Substitutions in a minibinder against a bacterial response regulator

The target is a bacterial response regulator, possibly one domain of it: MEENHNQKGKKLILLVEDEITIATLMKLRLEEAGYEVITASDGFLAISLARSKKPDLILLDLMLPKLDGFTVCKLIKSSDTTKNIPIIAVTARVSPQDMERGFEVGCDAYLTKPTDFPTLLNKISELLKNKNETSPPESSKPE

The starting design is a 64-residue minibinder: SPKAAMLTAEQRQVLVDFAEDRIRDVHAKGNDPDSVAGSRTIIDTMAPYLLPEQVERLREMLAQ

Predicted complex (target, then binder):
Amino acid sequence: MEENHNQKGKKLILLVEDEITIATLMKLRLEEAGYEVITASDGFLAISLARSKKPDLILLDLMLPKLDGFTVCKLIKSSDTTKNIPIIAVTARVSPQDMERGFEVGCDAYLTKPTDFPTLLNKISELLKNKNETSPPESSKPE
Amino acid sequence: SPKAAMLTAEQRQVLVDFAEDRIRDVHAKGNDPDSVAGSRTIIDTMAPYLLPEQVERLREMLAQ
């Protein structure tokens, strides 16, 4: 008999970031905050892992090579098996047009780099609570 | 498409696998019209990244 070691008490975050030093630092900070983290260094791996691991939330840099992050977000949000996974864009793309496009393709939040880590953690917690919760629809929850 | 030429066959296959899983799920659940339309949207979104014959096969699979 073995105890189940899966992440029943920990939320799984997929961190999509192509720069290894940034990905390593963010993973460590998120793990210190109590999350389990898997990383994808490109959009193709991000799609594969979203499908196979079903993370509870995705942190997505929109500036990815070859398969851009807007397309990654749109594809994930287009499938019934992955569309309910909250996606936070964390990106150097700061223009109002890029932010508008991020929300149009289905990003649930948009944070520009650099962002302070407490702000990121608050947004993660907010989206995870809304996804997995017993609370009533949005109107019952003031700021 | 120029974007398809920039990808490896393995990268295109990741997209094909994603679409095929969605199509199989739609068929298993009885081909709900909204789900079929959603699968068509997925294929259209991927089309610039795929070879024409890959797009054609996905569309044929969805129609089955």

All structures are computed rather than measured, as is every verdict on whether a change strengthens, weakens or preserves binding.

Step 1. With Q11L in the binder, predicted affinity for the target falls sharply. Q11, in helix 2, rests against the target's F44. Leucine might seem a natural partner for an aromatic ring, yet the variant cannot be placed reliably on the target, which suggests that the polar end of glutamine matters. The starting design remains the baseline.

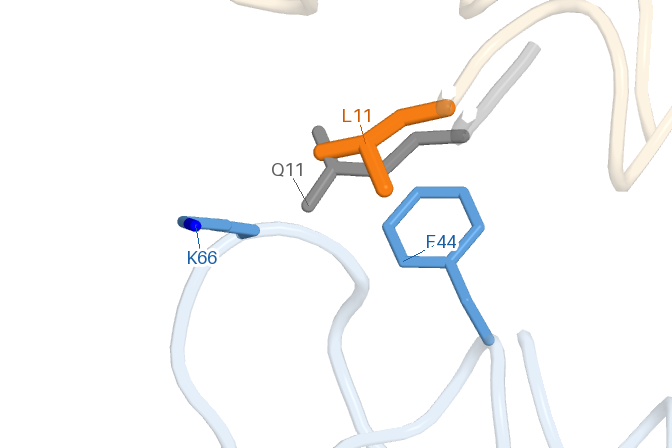
Q11L near the target's F44 and K66, with the old side chain in gray, the new one in orange and target residues in blue. Only one of the repeated predictions is pictured each time, with dashes for its possible hydrogen bonds; the text follows the consensus of the predictions, so the two can differ.

Step 2. The predicted affinity of the L15I variant comes out far behind the baseline. The binder's L15, one helical turn along, also lies against target F44, and with isoleucine no dependable binding arrangement emerges. The two side chains are equally large, but isoleucine branches closer to the backbone, so shape may be the difficulty. L15 stays.

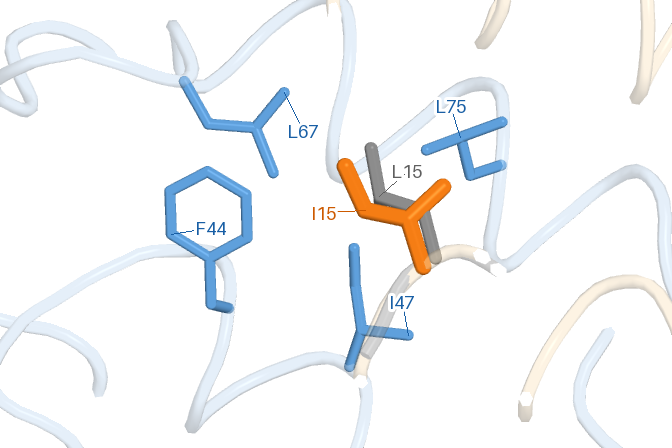
L15I with the target's F44, I47, L67 and L75.

Step 3. Modelling V36I suggests much better binding to the target. Neither valine nor isoleucine at this position in binder helix 3 touches the target consistently. Elsewhere, the binder's R22 gives up a hydrogen bond to the backbone of target S78 and settles against target D80. The extra methylene may adjust how the binder's helices sit, although the contacts do not clearly explain so large a gain. V36I joins the baseline.

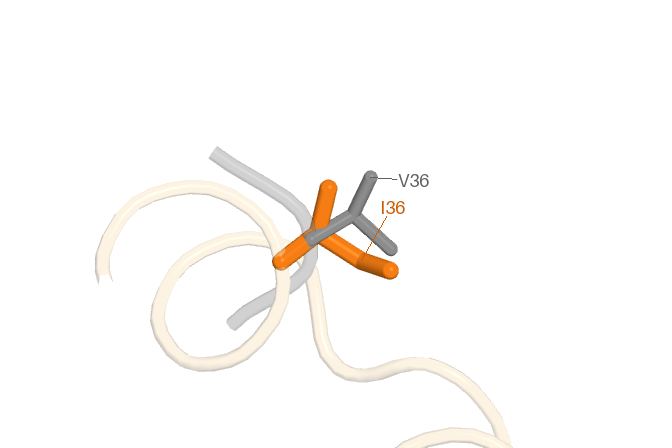
V36I, with no target residue near enough to be drawn.

Step 4. Grafting I42W onto the baseline is predicted to loosen its grip greatly. The binder's I42, in helix 3, nestles against the target's L75, S78 and S79. With tryptophan, the position of the binder becomes uncertain, probably because the broad indole ring needs more room than this site offers. I42 is retained.

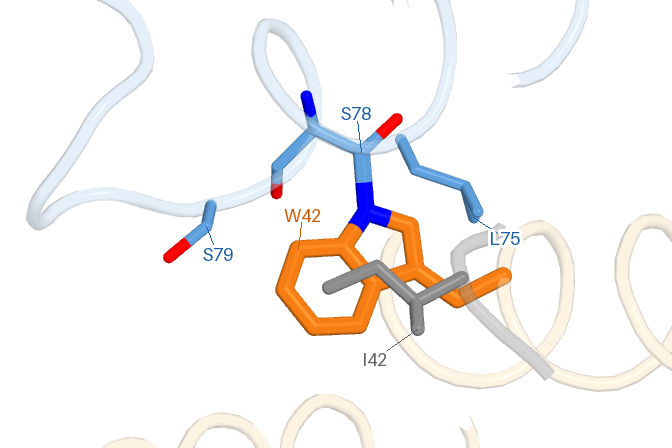
I42W beside the target's L75, S78 and S79.

Step 5. In terms of predicted binding, R22K is neither a gain nor a loss. The binder's R22, in helix 2, lies against target S79 and D80 and forms a salt bridge with the latter. Lysine keeps the positive charge, the bridge and the contact with S79, though it no longer packs against D80. That similarity fits the even result, and the baseline keeps arginine.

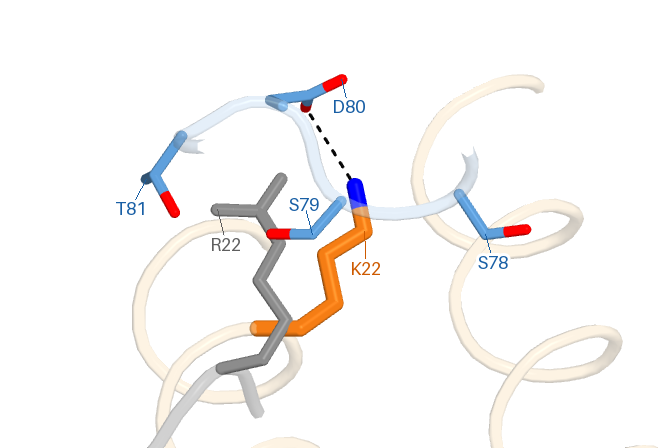
R22K among the target's S78, S79, D80 and T81.

Step 6. With F18I, computed affinity drops steeply. The ring of the binder's F18 extends from helix 2 across target I47, L75 and S79, while the isoleucine variant finds no convincing placement. A smaller, branched side chain probably cannot cover this largely hydrophobic patch, even though it is nonpolar too. F18 stays.

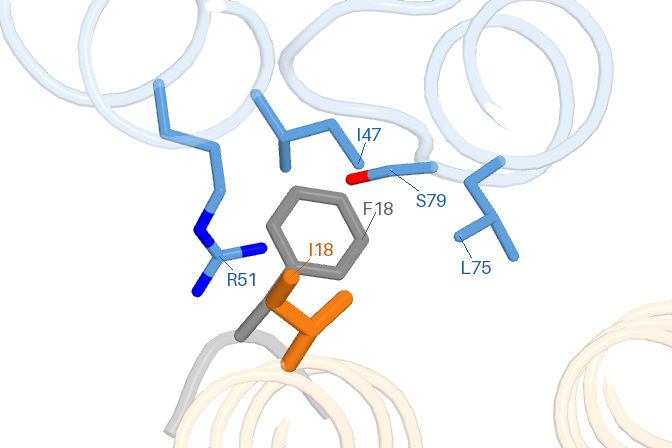
F18I facing the target's I47, R51, L75 and S79.

Step 7. Set against the baseline, the L7V variant comes out behind in predicted affinity. L7 sits in a binder loop and touches the target's F44 and K66. Valine still reaches both, while the binder's R22 stops packing against target D80. The shorter side chain may fit less snugly, but the local contacts show no clear cause. Leucine is kept.

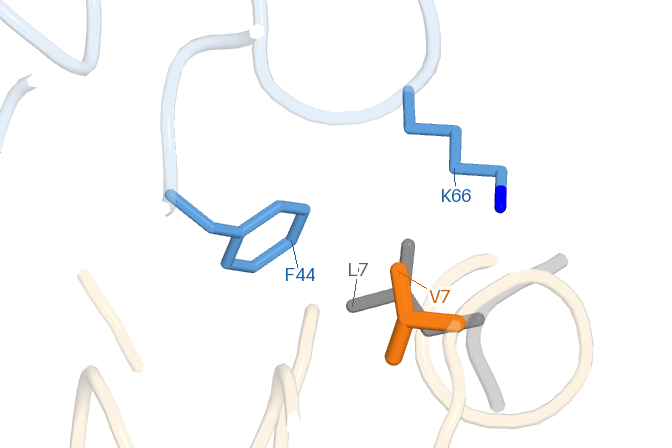
L7V next to the target's F44 and K66.

Step 8. Modelling L15M points to much poorer binding. The binder's L15 lies against target F44, whereas the methionine variant yields no trustworthy complex. Methionine is unbranched and more flexible, and isoleucine fared badly here as well, so the site appears to need the particular shape of leucine. The baseline is unchanged.

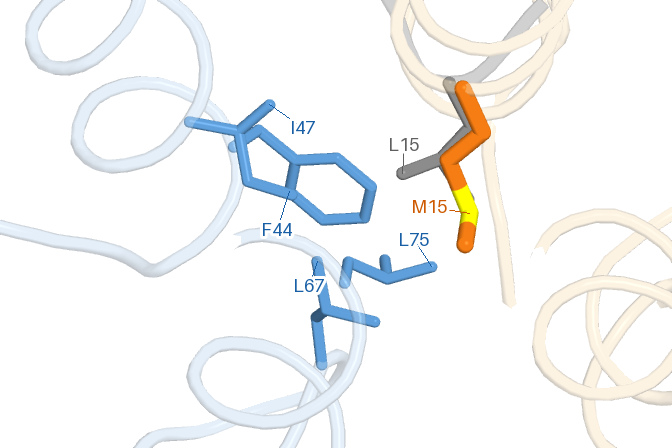
L15M with the target's F44, I47, L67 and L75.

Step 9. Introducing I42A loosens the baseline's predicted grip. Where the binder's isoleucine fits against target L75, S78 and S79, alanine only grazes L75 and S78. The binder's R22 also leaves target D80, losing its salt bridge, and instead leans on target S78 and hydrogen bonds to its backbone. Alanine seems to underfill a space that tryptophan overfills, and I42 remains.

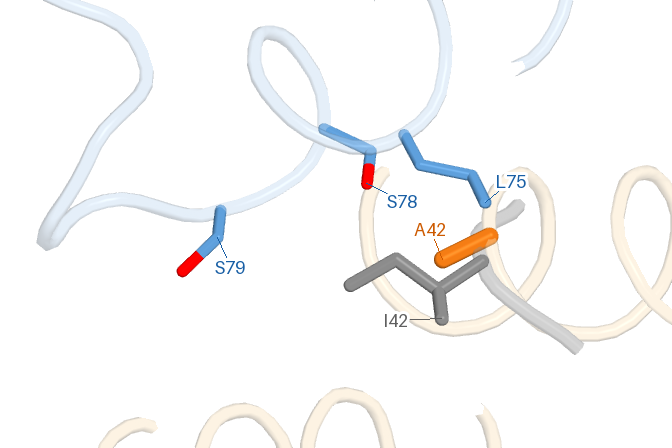
I42A beside the target's L75, S78 and S79.

Step 10. For predicted binding, R22F is an improvement over the baseline. Phenylalanine lies against target S79 and D80 as arginine did, but cannot form the salt bridge. The binder's L7 also loses touch with target K66. The contacts do not account for the gain, but they suggest that the bridge is dispensable, perhaps because an exposed charge pair competes with water. R22F is carried forward.

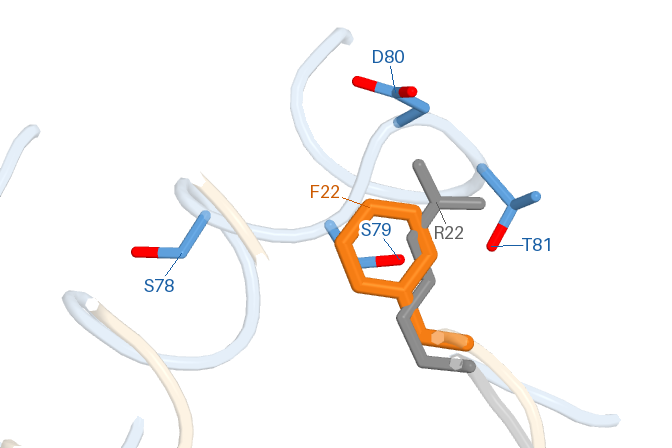
R22F among the target's S78, S79, D80 and T81.

Step 11. With Y49E, modelled affinity is greatly reduced. The binder's Y49, in helix 3, rests on target L67 and T71 and hydrogen bonds to T71. The glutamate variant has no well-defined position on the target. Removing the aromatic ring and putting a charge beside a leucine could both contribute. Y49 stays.

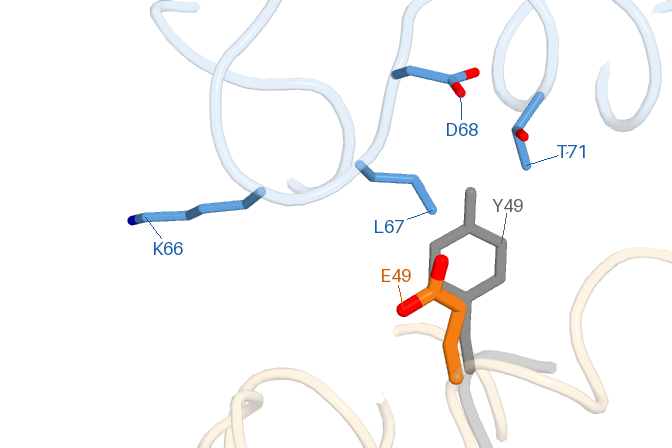
Y49E near the target's K66, L67, D68 and T71.

Step 12. The S35T variant falls far behind the baseline in computed affinity. The binder's S35, in helix 3, hydrogen bonds to target D80, and threonine does the same, so the contacts leave the loss unexplained. Its additional methyl group might be awkward within the helix. Serine is retained.

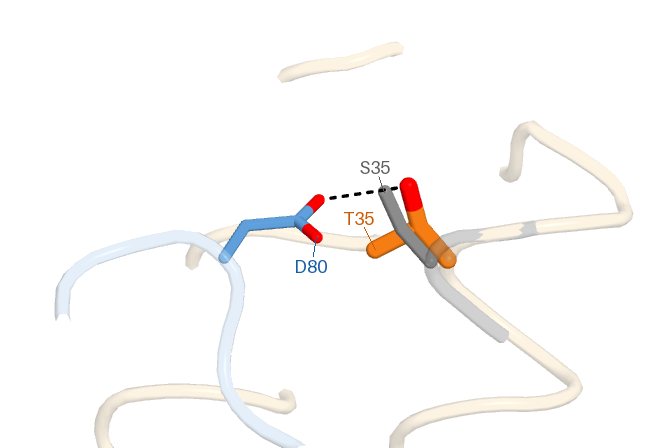
S35T and the target's D80.

Step 13. Modelling Q11N indicates much weaker binding. Asparagine keeps the amide and still touches target F44, but is one carbon shorter. The binder's V14 gains contact with target I47, while in helix 3 its T41 parts from target S78 and its I42 from target L75. The shorter side chain may shift the whole binder at the expense of that helix. Q11 stays in the baseline.

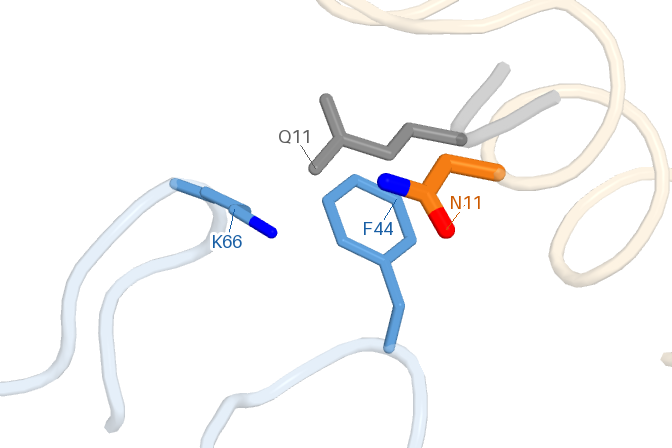
Q11N near the target's F44 and K66.

Step 14. Adding Q11E to the baseline is predicted to improve its grip. Glutamate matches the length of glutamine and preserves the contact with target F44, while its negative charge forms a new salt bridge with target K66. Leucine lacks a polar tip and asparagine has less reach, so both length and polarity appear to count here. Q11E is carried forward.

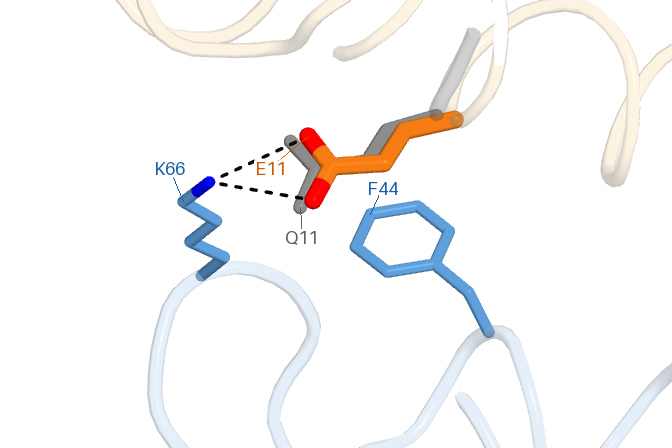
Q11E near the target's F44 and K66.

Step 15. In expected binding, D34E is about level with the baseline. Neither aspartate nor glutamate at this position in binder helix 3 makes lasting contact with the target. Lengthening the side chain without altering its charge plausibly changes little, and D34 is kept.

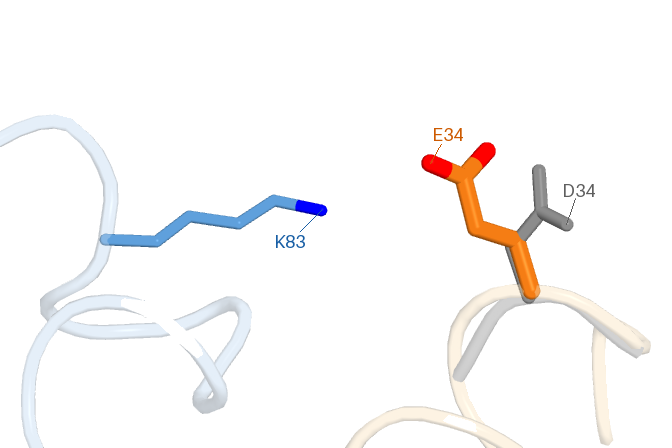
D34E and the target's K83.

Step 16. With F22D, predicted affinity rises markedly. The binder's phenylalanine lay against target S79 and D80, whereas aspartate drops the D80 contact, stays against S79 and hydrogen bonds to it. Elsewhere, the binder's L15 reaches target L67, and its D25 forms a salt bridge with target R51. A short hydrogen-bond acceptor may seat helix 2 better than the longer arginine, lysine or phenylalanine, despite the acidic D80 nearby. F22D joins the baseline.

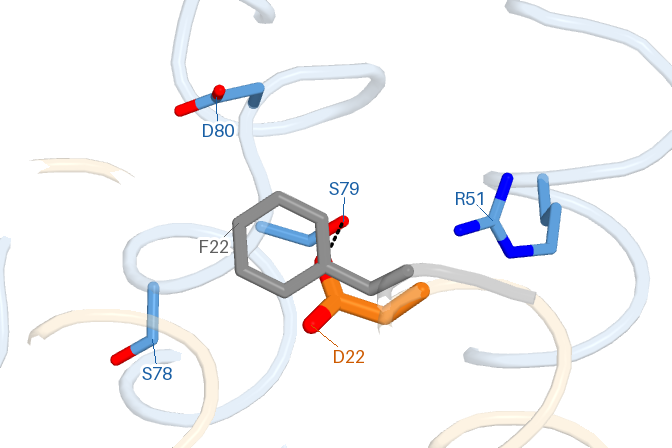
F22D with the target's R51, S78, S79 and D80.

The best design overall carries Q11E/R22D/V36I and is predicted, with a confidently modelled interface, to bind far better than the starting design: SPKAAMLTAEERQVLVDFAEDDIRDVHAKGNDPDSIAGSRTIIDTMAPYLLPEQVERLREMLAQ

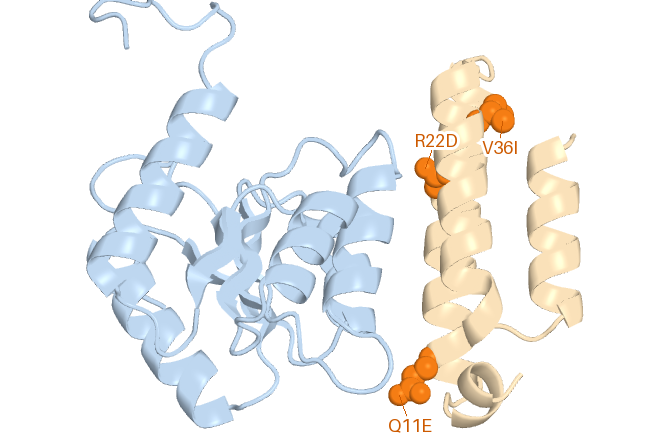
The final complex, with the target in pale blue, the binder in pale orange and the side chains that differ from the start as orange spheres.

For this target, the predictions favor a closely fitted hydrophobic center covering its F44, I47, L67 and L75. On the binder, that means leucine at 7 and 15, an aromatic ring at 18, the medium bulk of isoleucine at 42, and tyrosine at 49, which also hydrogen bonds to target T71. The binder's V14, T41, T45 and M46 add contacts but were not varied. Isoleucine is preferred to valine at binder position 36, although it makes no steady contact with the target.

Around that center, the predictions favor well-placed polar groups on the binder: glutamate at 11 for target K66, aspartate at 22 for target S79, and serine at 35 for target D80, with the untested D25 pairing with target R51. They argue against shortening the side chains at binder positions 7, 11 or 18, a nonpolar residue at 11, too much or too little bulk at 42, and an acid at 49. They also give no reason to keep a positive charge at 22, and they disfavor even conservative replacements at 15 and 35.